# Side-chain chemistry of a minibinder against an HxlR-family regulator

The site considered here, on an HxlR-family transcriptional regulator from Pseudomonadota, poses a problem of mixed chemistry. Acidic side chains lie among exposed nonpolar groups and glycines, spread over helices and loops. A binder must cover such a surface without depriving its polar groups of partners. All structures and binding effects described here are predicted by computation, and none is measured.

Target sequence: MVKRVSLWNSGCPVARSLDVIGDWWSLLIIRDVFDGVRRFSEFQTGLGIARGVLATRLRDLTERGILEMAPASDGTAYREYVLTEKGRGLFLVIVALRQWGEDHLYHPGEARSSLVDIETGAPVTRLQLHAENGRAVGWEETRVQ

Starting sequence of the 91-residue binder: SREEDERTVEAYRKLLRRLAKIENRLNHELRTARRLSKEAGAKDPGSPEYKALEARIKELEGKIAEIRAIMAEVQAEFKGVKEAIAARRAQ

In silico complex, binder last:
């Protein structure tokens, strides 16, 4: 078994992010929390994930400050996983993955879900990076410094 | 007044957020039921489990259609309200 190299102290923000969310399950769990999933059994059933793997991922996300435990929204004694402010900052990462998948990973005519603006019912626009002056910026027009 | 317009807009937005939360939960339940149904049907398409899941799918689809219809009505009404506000402020 090859030991995974930790990236927590890398100079690269992408590498640091992957140290937190770079496994397959963490982003799917986060997507489900955005969809309103709160409880261990709900995650397990919805994802079809092994119990031990789910327990490890939920603990890690909680320790990293992405999720926190909160009292159940229905007033019961059960505890629920909810997104922190830090965790909610991953929304645009989820949207970027969705939009890339929509563009590249479907056959013509294949059914797919849509992310919509609840005010209008229309699909959300595509993510677009802009310069300070409002000009759209593409991948050939940036550099890391 | 401007305050009345702002309260009206916020009331519509609050209603839509509540309806969207309901639909989000139903969509998640439907996605889960469809995955479980596919698995059960692959094992035994005559099983009581498969049949129960197919019935659950139809129930969820009906509830989602109902919520979407309500949301569409609210969205259309809100659009008219926003247009009326804009027309007054263009004068």

Two binder helices face two regions of the target, one spanning target R31 to G48 and the other a loop from target D117 to G121. Each mutant is compared with the parent sequence, meaning the best design up to that point.

## 1. R31W

For R31W, the prediction against the target is no change from the parent sequence. Binder R31, on helix 1, forms salt bridges with target D32 and D35 but lies near the like charge of target R31. Tryptophan instead packs against target A111, R112 and S113. Binder H28 gains contact with target D35, while binder T32 and R35 lose contacts around target T45 and G46. Gains and losses apparently balance, and the edit is not kept.

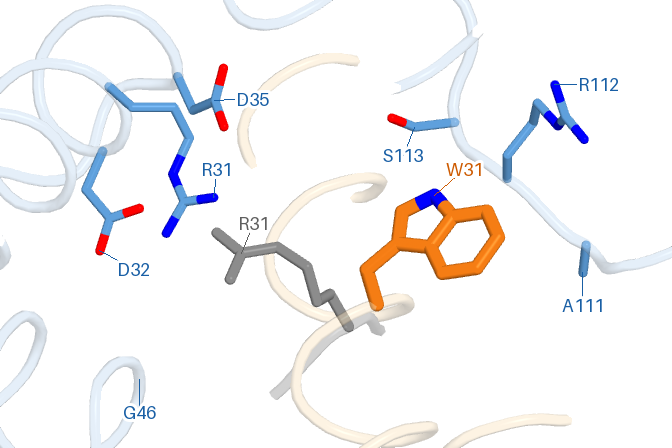
R31W near target R31, D32, D35 and A111 to S113, with the old side chain gray, the new one orange and target residues blue. Here and below, any dashes link polar atoms that lie close in one sampled model; the discussion ignores those that don't recur across predictions.

## 2. E66K

The binder with E66K should bind about as avidly as the parent sequence. Neither glutamate nor lysine at this helix 2 position makes lasting contact with the target, which probably explains why reversing the charge matters so little. E66 stays.

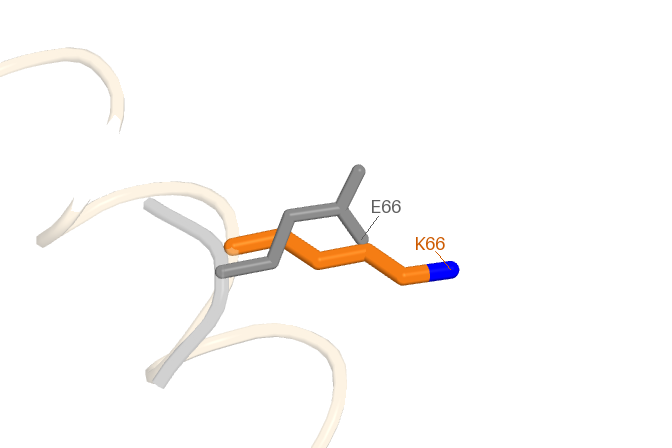
E66K, with no target residue close enough to be drawn.

## 3. H28F

Here H28F is examined, and predicted binding is enhanced by it. On helix 1, histidine packs only against target V37, whereas phenylalanine also reaches target E42 and G46. The larger, nonpolar ring plausibly covers the valine and the exposed surface at the glycine more completely. Although binder R25 stops packing against target G36, this mutant becomes the parent sequence.

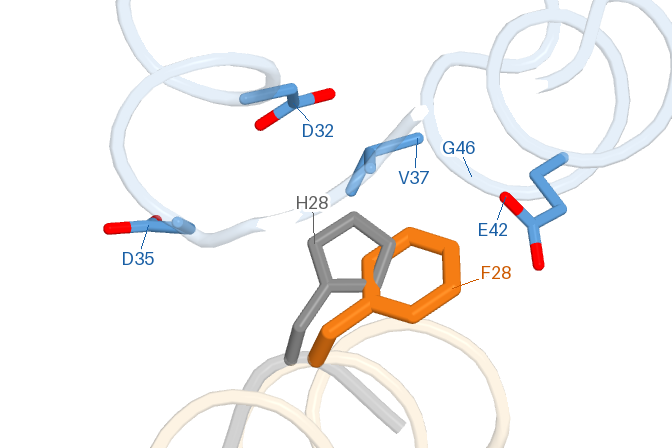
H28F beside target D32, D35, V37, E42 and G46.

## 4. R13S

With R13S, the computed result is essentially level with the parent sequence. Binder R13, on helix 1, forms a salt bridge with target E119, and serine makes no stable contact in its place. The bridge therefore seems dispensable, perhaps because exposed ion pairs gain little over hydration by water. The edit is not adopted.

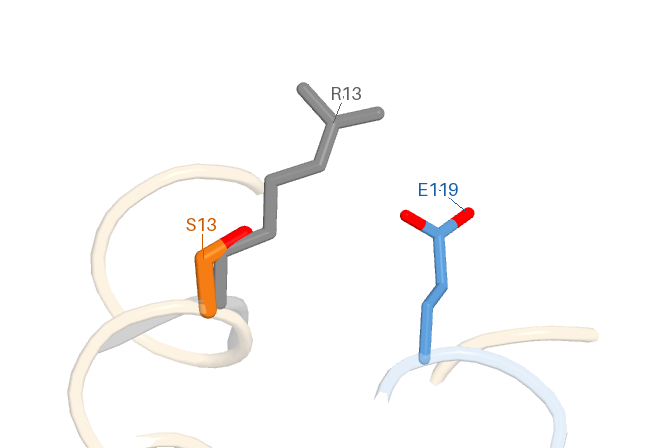
R13S near target E119.

## 5. E73R

The binder with E73R is expected to hold the target about as well as the parent sequence does. This helix 2 position has no persistent target contact with either side chain, so the new positive charge appears to find no partner on the acidic site. The parent sequence is unchanged.

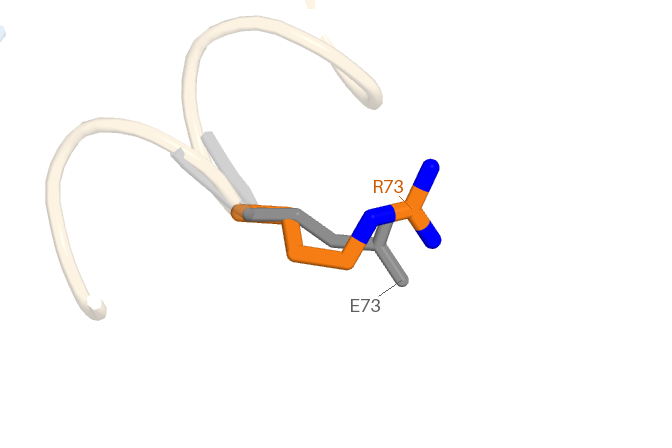
E73R, with no target residue within drawing range.

## 6. Q75L

The next edit is Q75L, which diminishes predicted binding. Binder Q75, on helix 2, hydrogen-bonds to the backbone of target I118 and packs against target T120. Leucine packs against target E119 and T120 but has no side-chain group for that bond, and binder A20 loses contact with target I118. Packing seems a poor substitute for pairing with the loop backbone, so Q75 is retained.

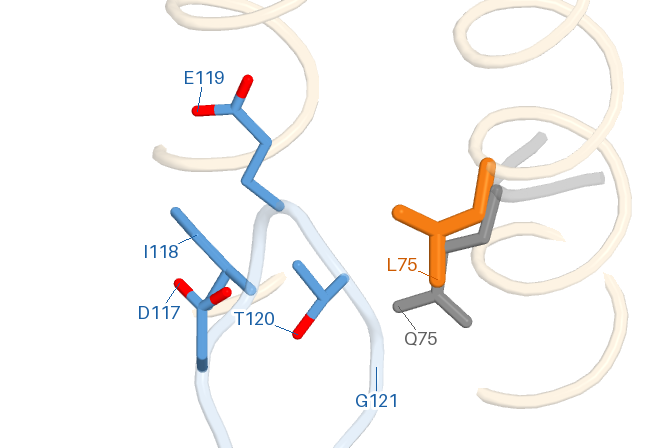
Q75L against the target loop from D117 to G121.

## 7. M71Y

For M71Y, the prediction is a regression from the parent sequence. Methionine on helix 2 packs against target I118. Tyrosine keeps this contact and adds a hydrogen bond to the same residue's backbone, while binder F28 gains contact with target D32. However, binder A20 parts from target I118 and binder Q75 from target T120. The rigid ring may disturb the seating of the loop by more than its hydrogen bond repays. The edit is dropped.

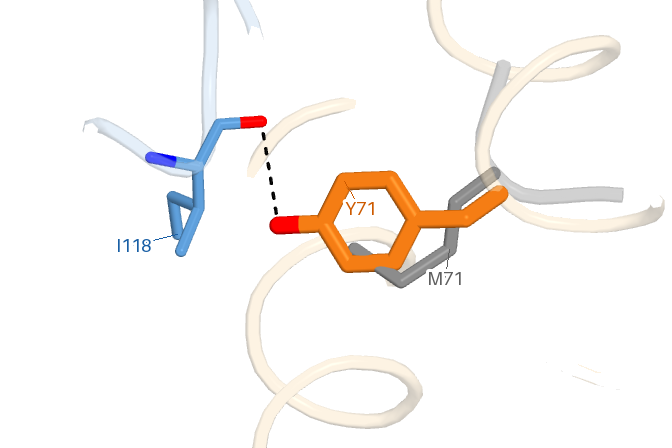
M71Y beside target I118.

## 8. R56L

The binder with R56L should match the parent sequence in affinity, or nearly so. Neither arginine nor leucine engages the target steadily from this part of helix 2, so the added nonpolar surface presumably has nothing on the target to cover. R56 remains.

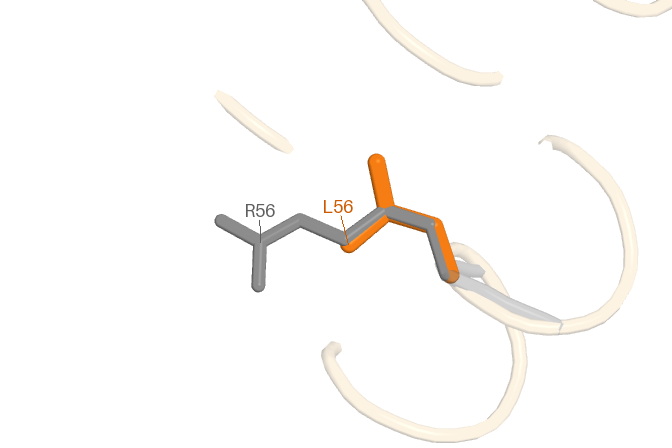
R56L, with no target residue near enough to appear.

## 9. R35H

Here the edit is R35H, and modelled binding is weakened by it. Binder R35, on helix 1, hydrogen-bonds to the backbone of target T45 and G46. Histidine only grazes target T45, probably because it lacks the reach and multiple donors of arginine. Binder R31 also loses its salt bridge with target D35, and binder T32 its contact with target G46. The arginine is kept.

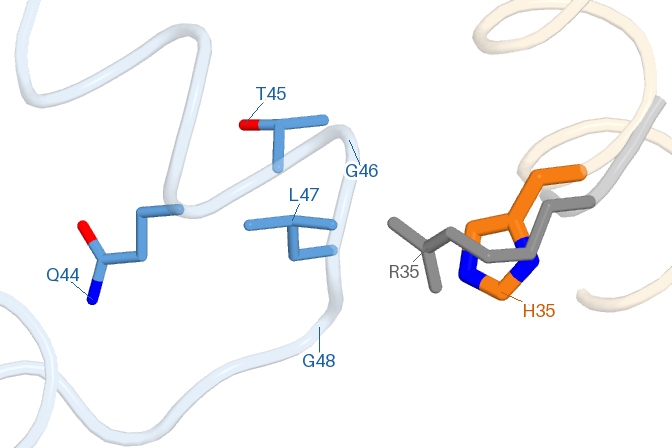
R35H alongside target Q44 to G48.

## 10. R25Y

With R25Y, the computed result is an improvement on the parent sequence. In the parent, this helix 1 arginine offers only a salt bridge to target E42. Tyrosine hydrogen-bonds to that glutamate and packs against both it and target G36. The likely advantage is that one side chain now supplies a polar partner and a flat packing surface together. Y25 joins F28 in the parent sequence.

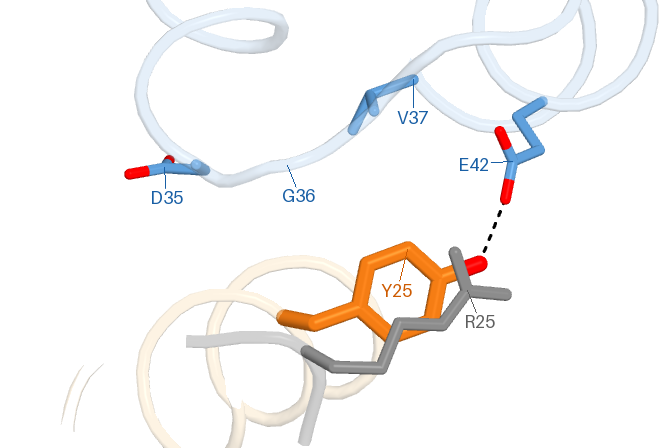
R25Y near target D35, G36, V37 and E42.

## 11. M71R

The binder with M71R should bind less avidly than the parent sequence. Arginine gives up the methionine's packing against target I118 and only brushes target V116 and G121. Taken with M71Y, this suggests that the position suits a flexible, nonpolar side chain better than a charged or bulky aromatic one. M71 stays.

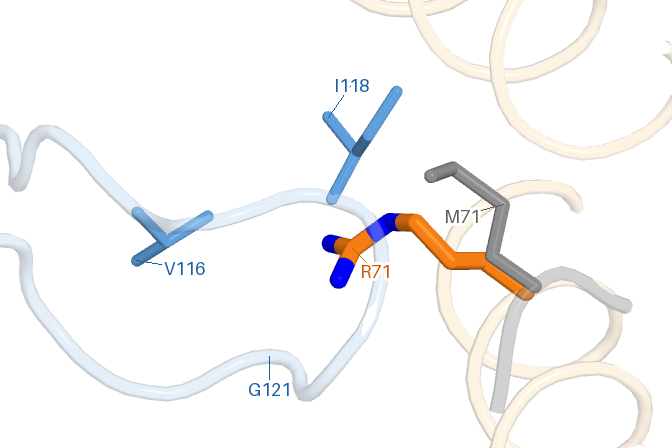
M71R near target V116, I118 and G121.

## 12. L16F+R17F+Y25F+F78L

Here L16F+R17F+Y25F+F78L is examined, and predicted binding is greatly diminished. In the parent sequence, binder L16 and R17 on helix 1 pack against target I118, binder Y25 engages target G36 and E42, and binder F78 on helix 2 packs against target E119. The mutant cannot be placed reliably on the target, so its contacts are unknown. Crowding around target I118 and loss of the tyrosine hydroxyl are possible causes, but no single edit can be blamed. None is carried forward.

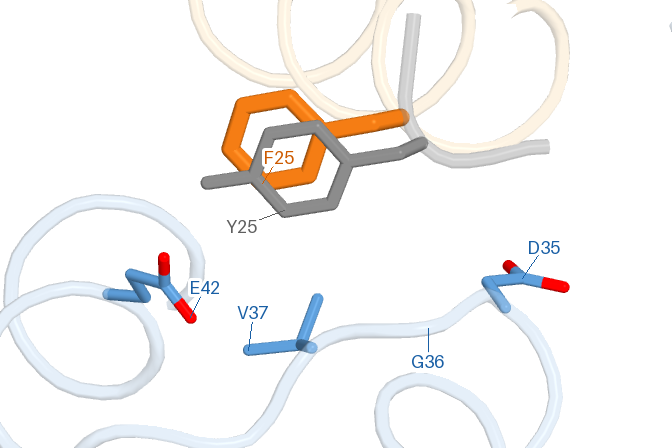
Y25F, one of this mutant's edits, with target D35, G36, V37 and E42.

## 13. F28Y

For F28Y, the prediction falls below the parent sequence. Tyrosine still packs against target V37 and gains a hydrogen bond to the backbone of target E42, but it loses the phenylalanine's packing against target E42 and G46. Satisfying the hydroxyl may pull the ring out of position. Since histidine also fares worse here, a wholly nonpolar ring seems preferred, and F28 is retained.

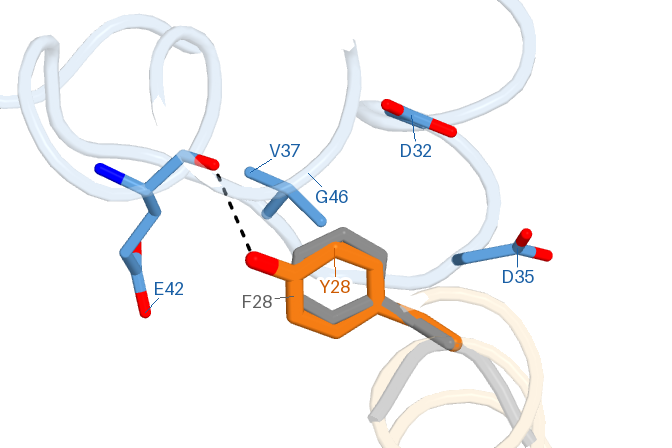
F28Y beside target D32, D35, V37, E42 and G46.

## 14. A20V

The binder with A20V is expected to bind more weakly than the parent sequence. Both alanine and valine pack against target I118 from helix 1, but with valine present, binder M71 loses its own contact with that isoleucine. The branched side chain probably takes up space needed for this shared packing. The edit is set aside.

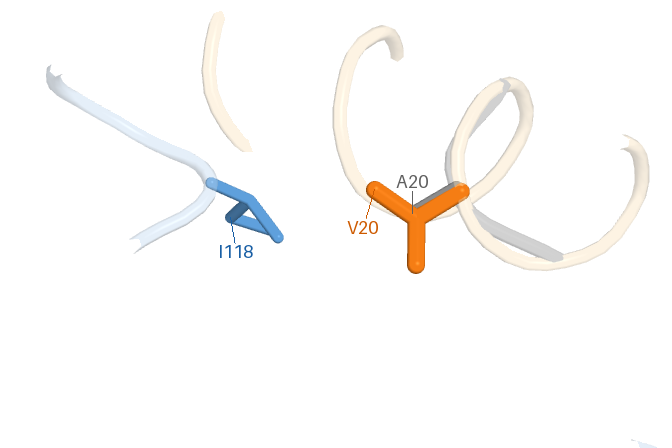
A20V against target I118.

## 15. L16E

The edit considered here is L16E, which sharply reduces predicted binding. Binder L16 packs against target I118, whereas the glutamate mutant yields no dependable model of the complex. A carboxylate would be costly to bury against isoleucine and might also be repelled by target E119, though both explanations are inferences from the parent structure. L16 is kept.

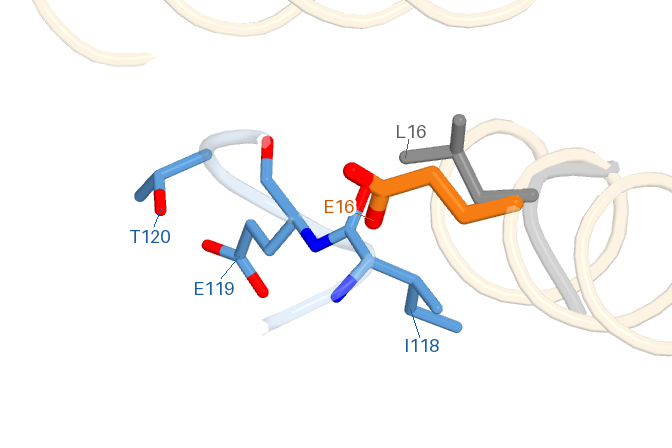
L16E laid onto the pose of the parent sequence, with target I118, E119 and T120.

## 16. R13M+E23V+E73G+R89Q

With R13M+E23V+E73G+R89Q, the prediction is an improvement on the parent sequence. Binder M13 trades the arginine's salt bridge with target E119 for packing against target I118 and E119. Binder positions 23 (helix 1), 73 and 89 (helix 2) make no lasting target contact before or after. Binder Y25 gains contact with target V37, while binder A20 loses contact with target I118.

Extra nonpolar cover from methionine is a plausible explanation, and is consistent with serine making no difference at position 13. No mutant isolates it, however, so the credit belongs to the edits together. All four are carried forward.

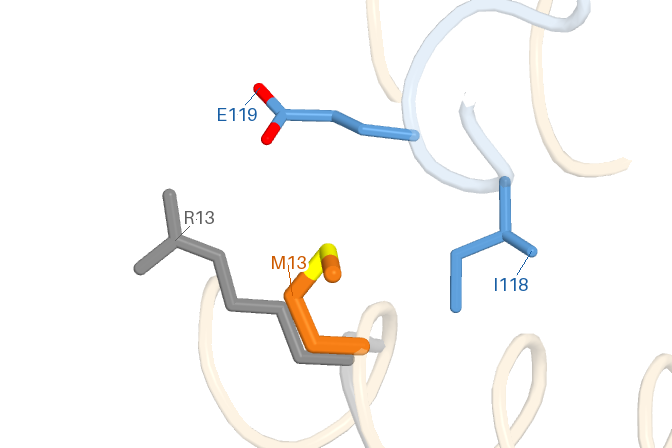
R13M, one of this mutant's edits, beside target I118 and E119.

## The final design and what the target favors

The best design overall is the last mutant, which carries R13M+E23V+R25Y+H28F+E73G+R89Q relative to the start. It is predicted to bind far better than the starting design, and its interface is modelled with confidence.

Final sequence: SREEDERTVEAYMKLLRRLAKIVNYLNFELRTARRLSKEAGAKDPGSPEYKALEARIKELEGKIAEIRAIMAGVQAEFKGVKEAIAARQAQ

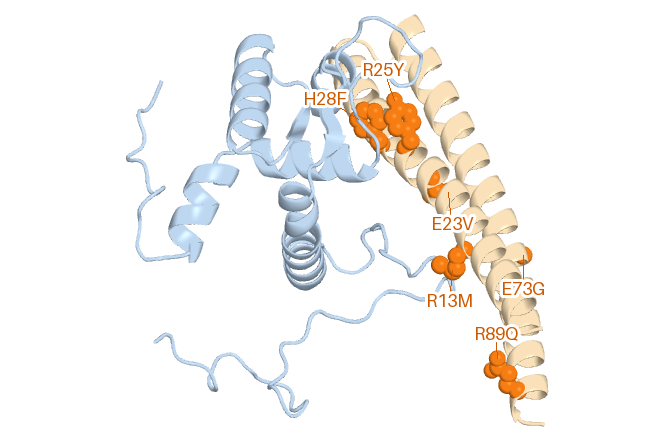
The final complex, with the target pale blue, the binder pale orange and the side chains that differ from the start as orange spheres.

At the target loop, the predictions favor a close-fitting, largely nonpolar surround for target I118, supplied by binder M13, L16, R17 and M71. They favor leucine over glutamate at binder position 16, flexible methionine at 71, a small side chain at neighboring position 20, and glutamine at 75 to pair with the loop backbone. Binder F78 and K82 meet target E119 through packing and a salt bridge, although neither is tested alone.

Across target G36 to G46, the predictions favor two different rings: tyrosine at binder position 25, which packs while hydrogen-bonding to target E42, and phenylalanine at 28, which covers target V37 and G46. Binder position 35 prefers a long donor such as arginine for the backbone of target T45 and G46. Salt bridges from binder positions 13 and 31 appear replaceable, and single edits at the noncontacting positions 56, 66 and 73 make little difference.

The predictions weigh against charge at binder positions 16 and 71, added bulk at 20 and 71, a polar ring at 28, and loss of the backbone hydrogen bonds from 35 and 75. A new hydrogen bond appears worthwhile on this target only when the surrounding packing is preserved.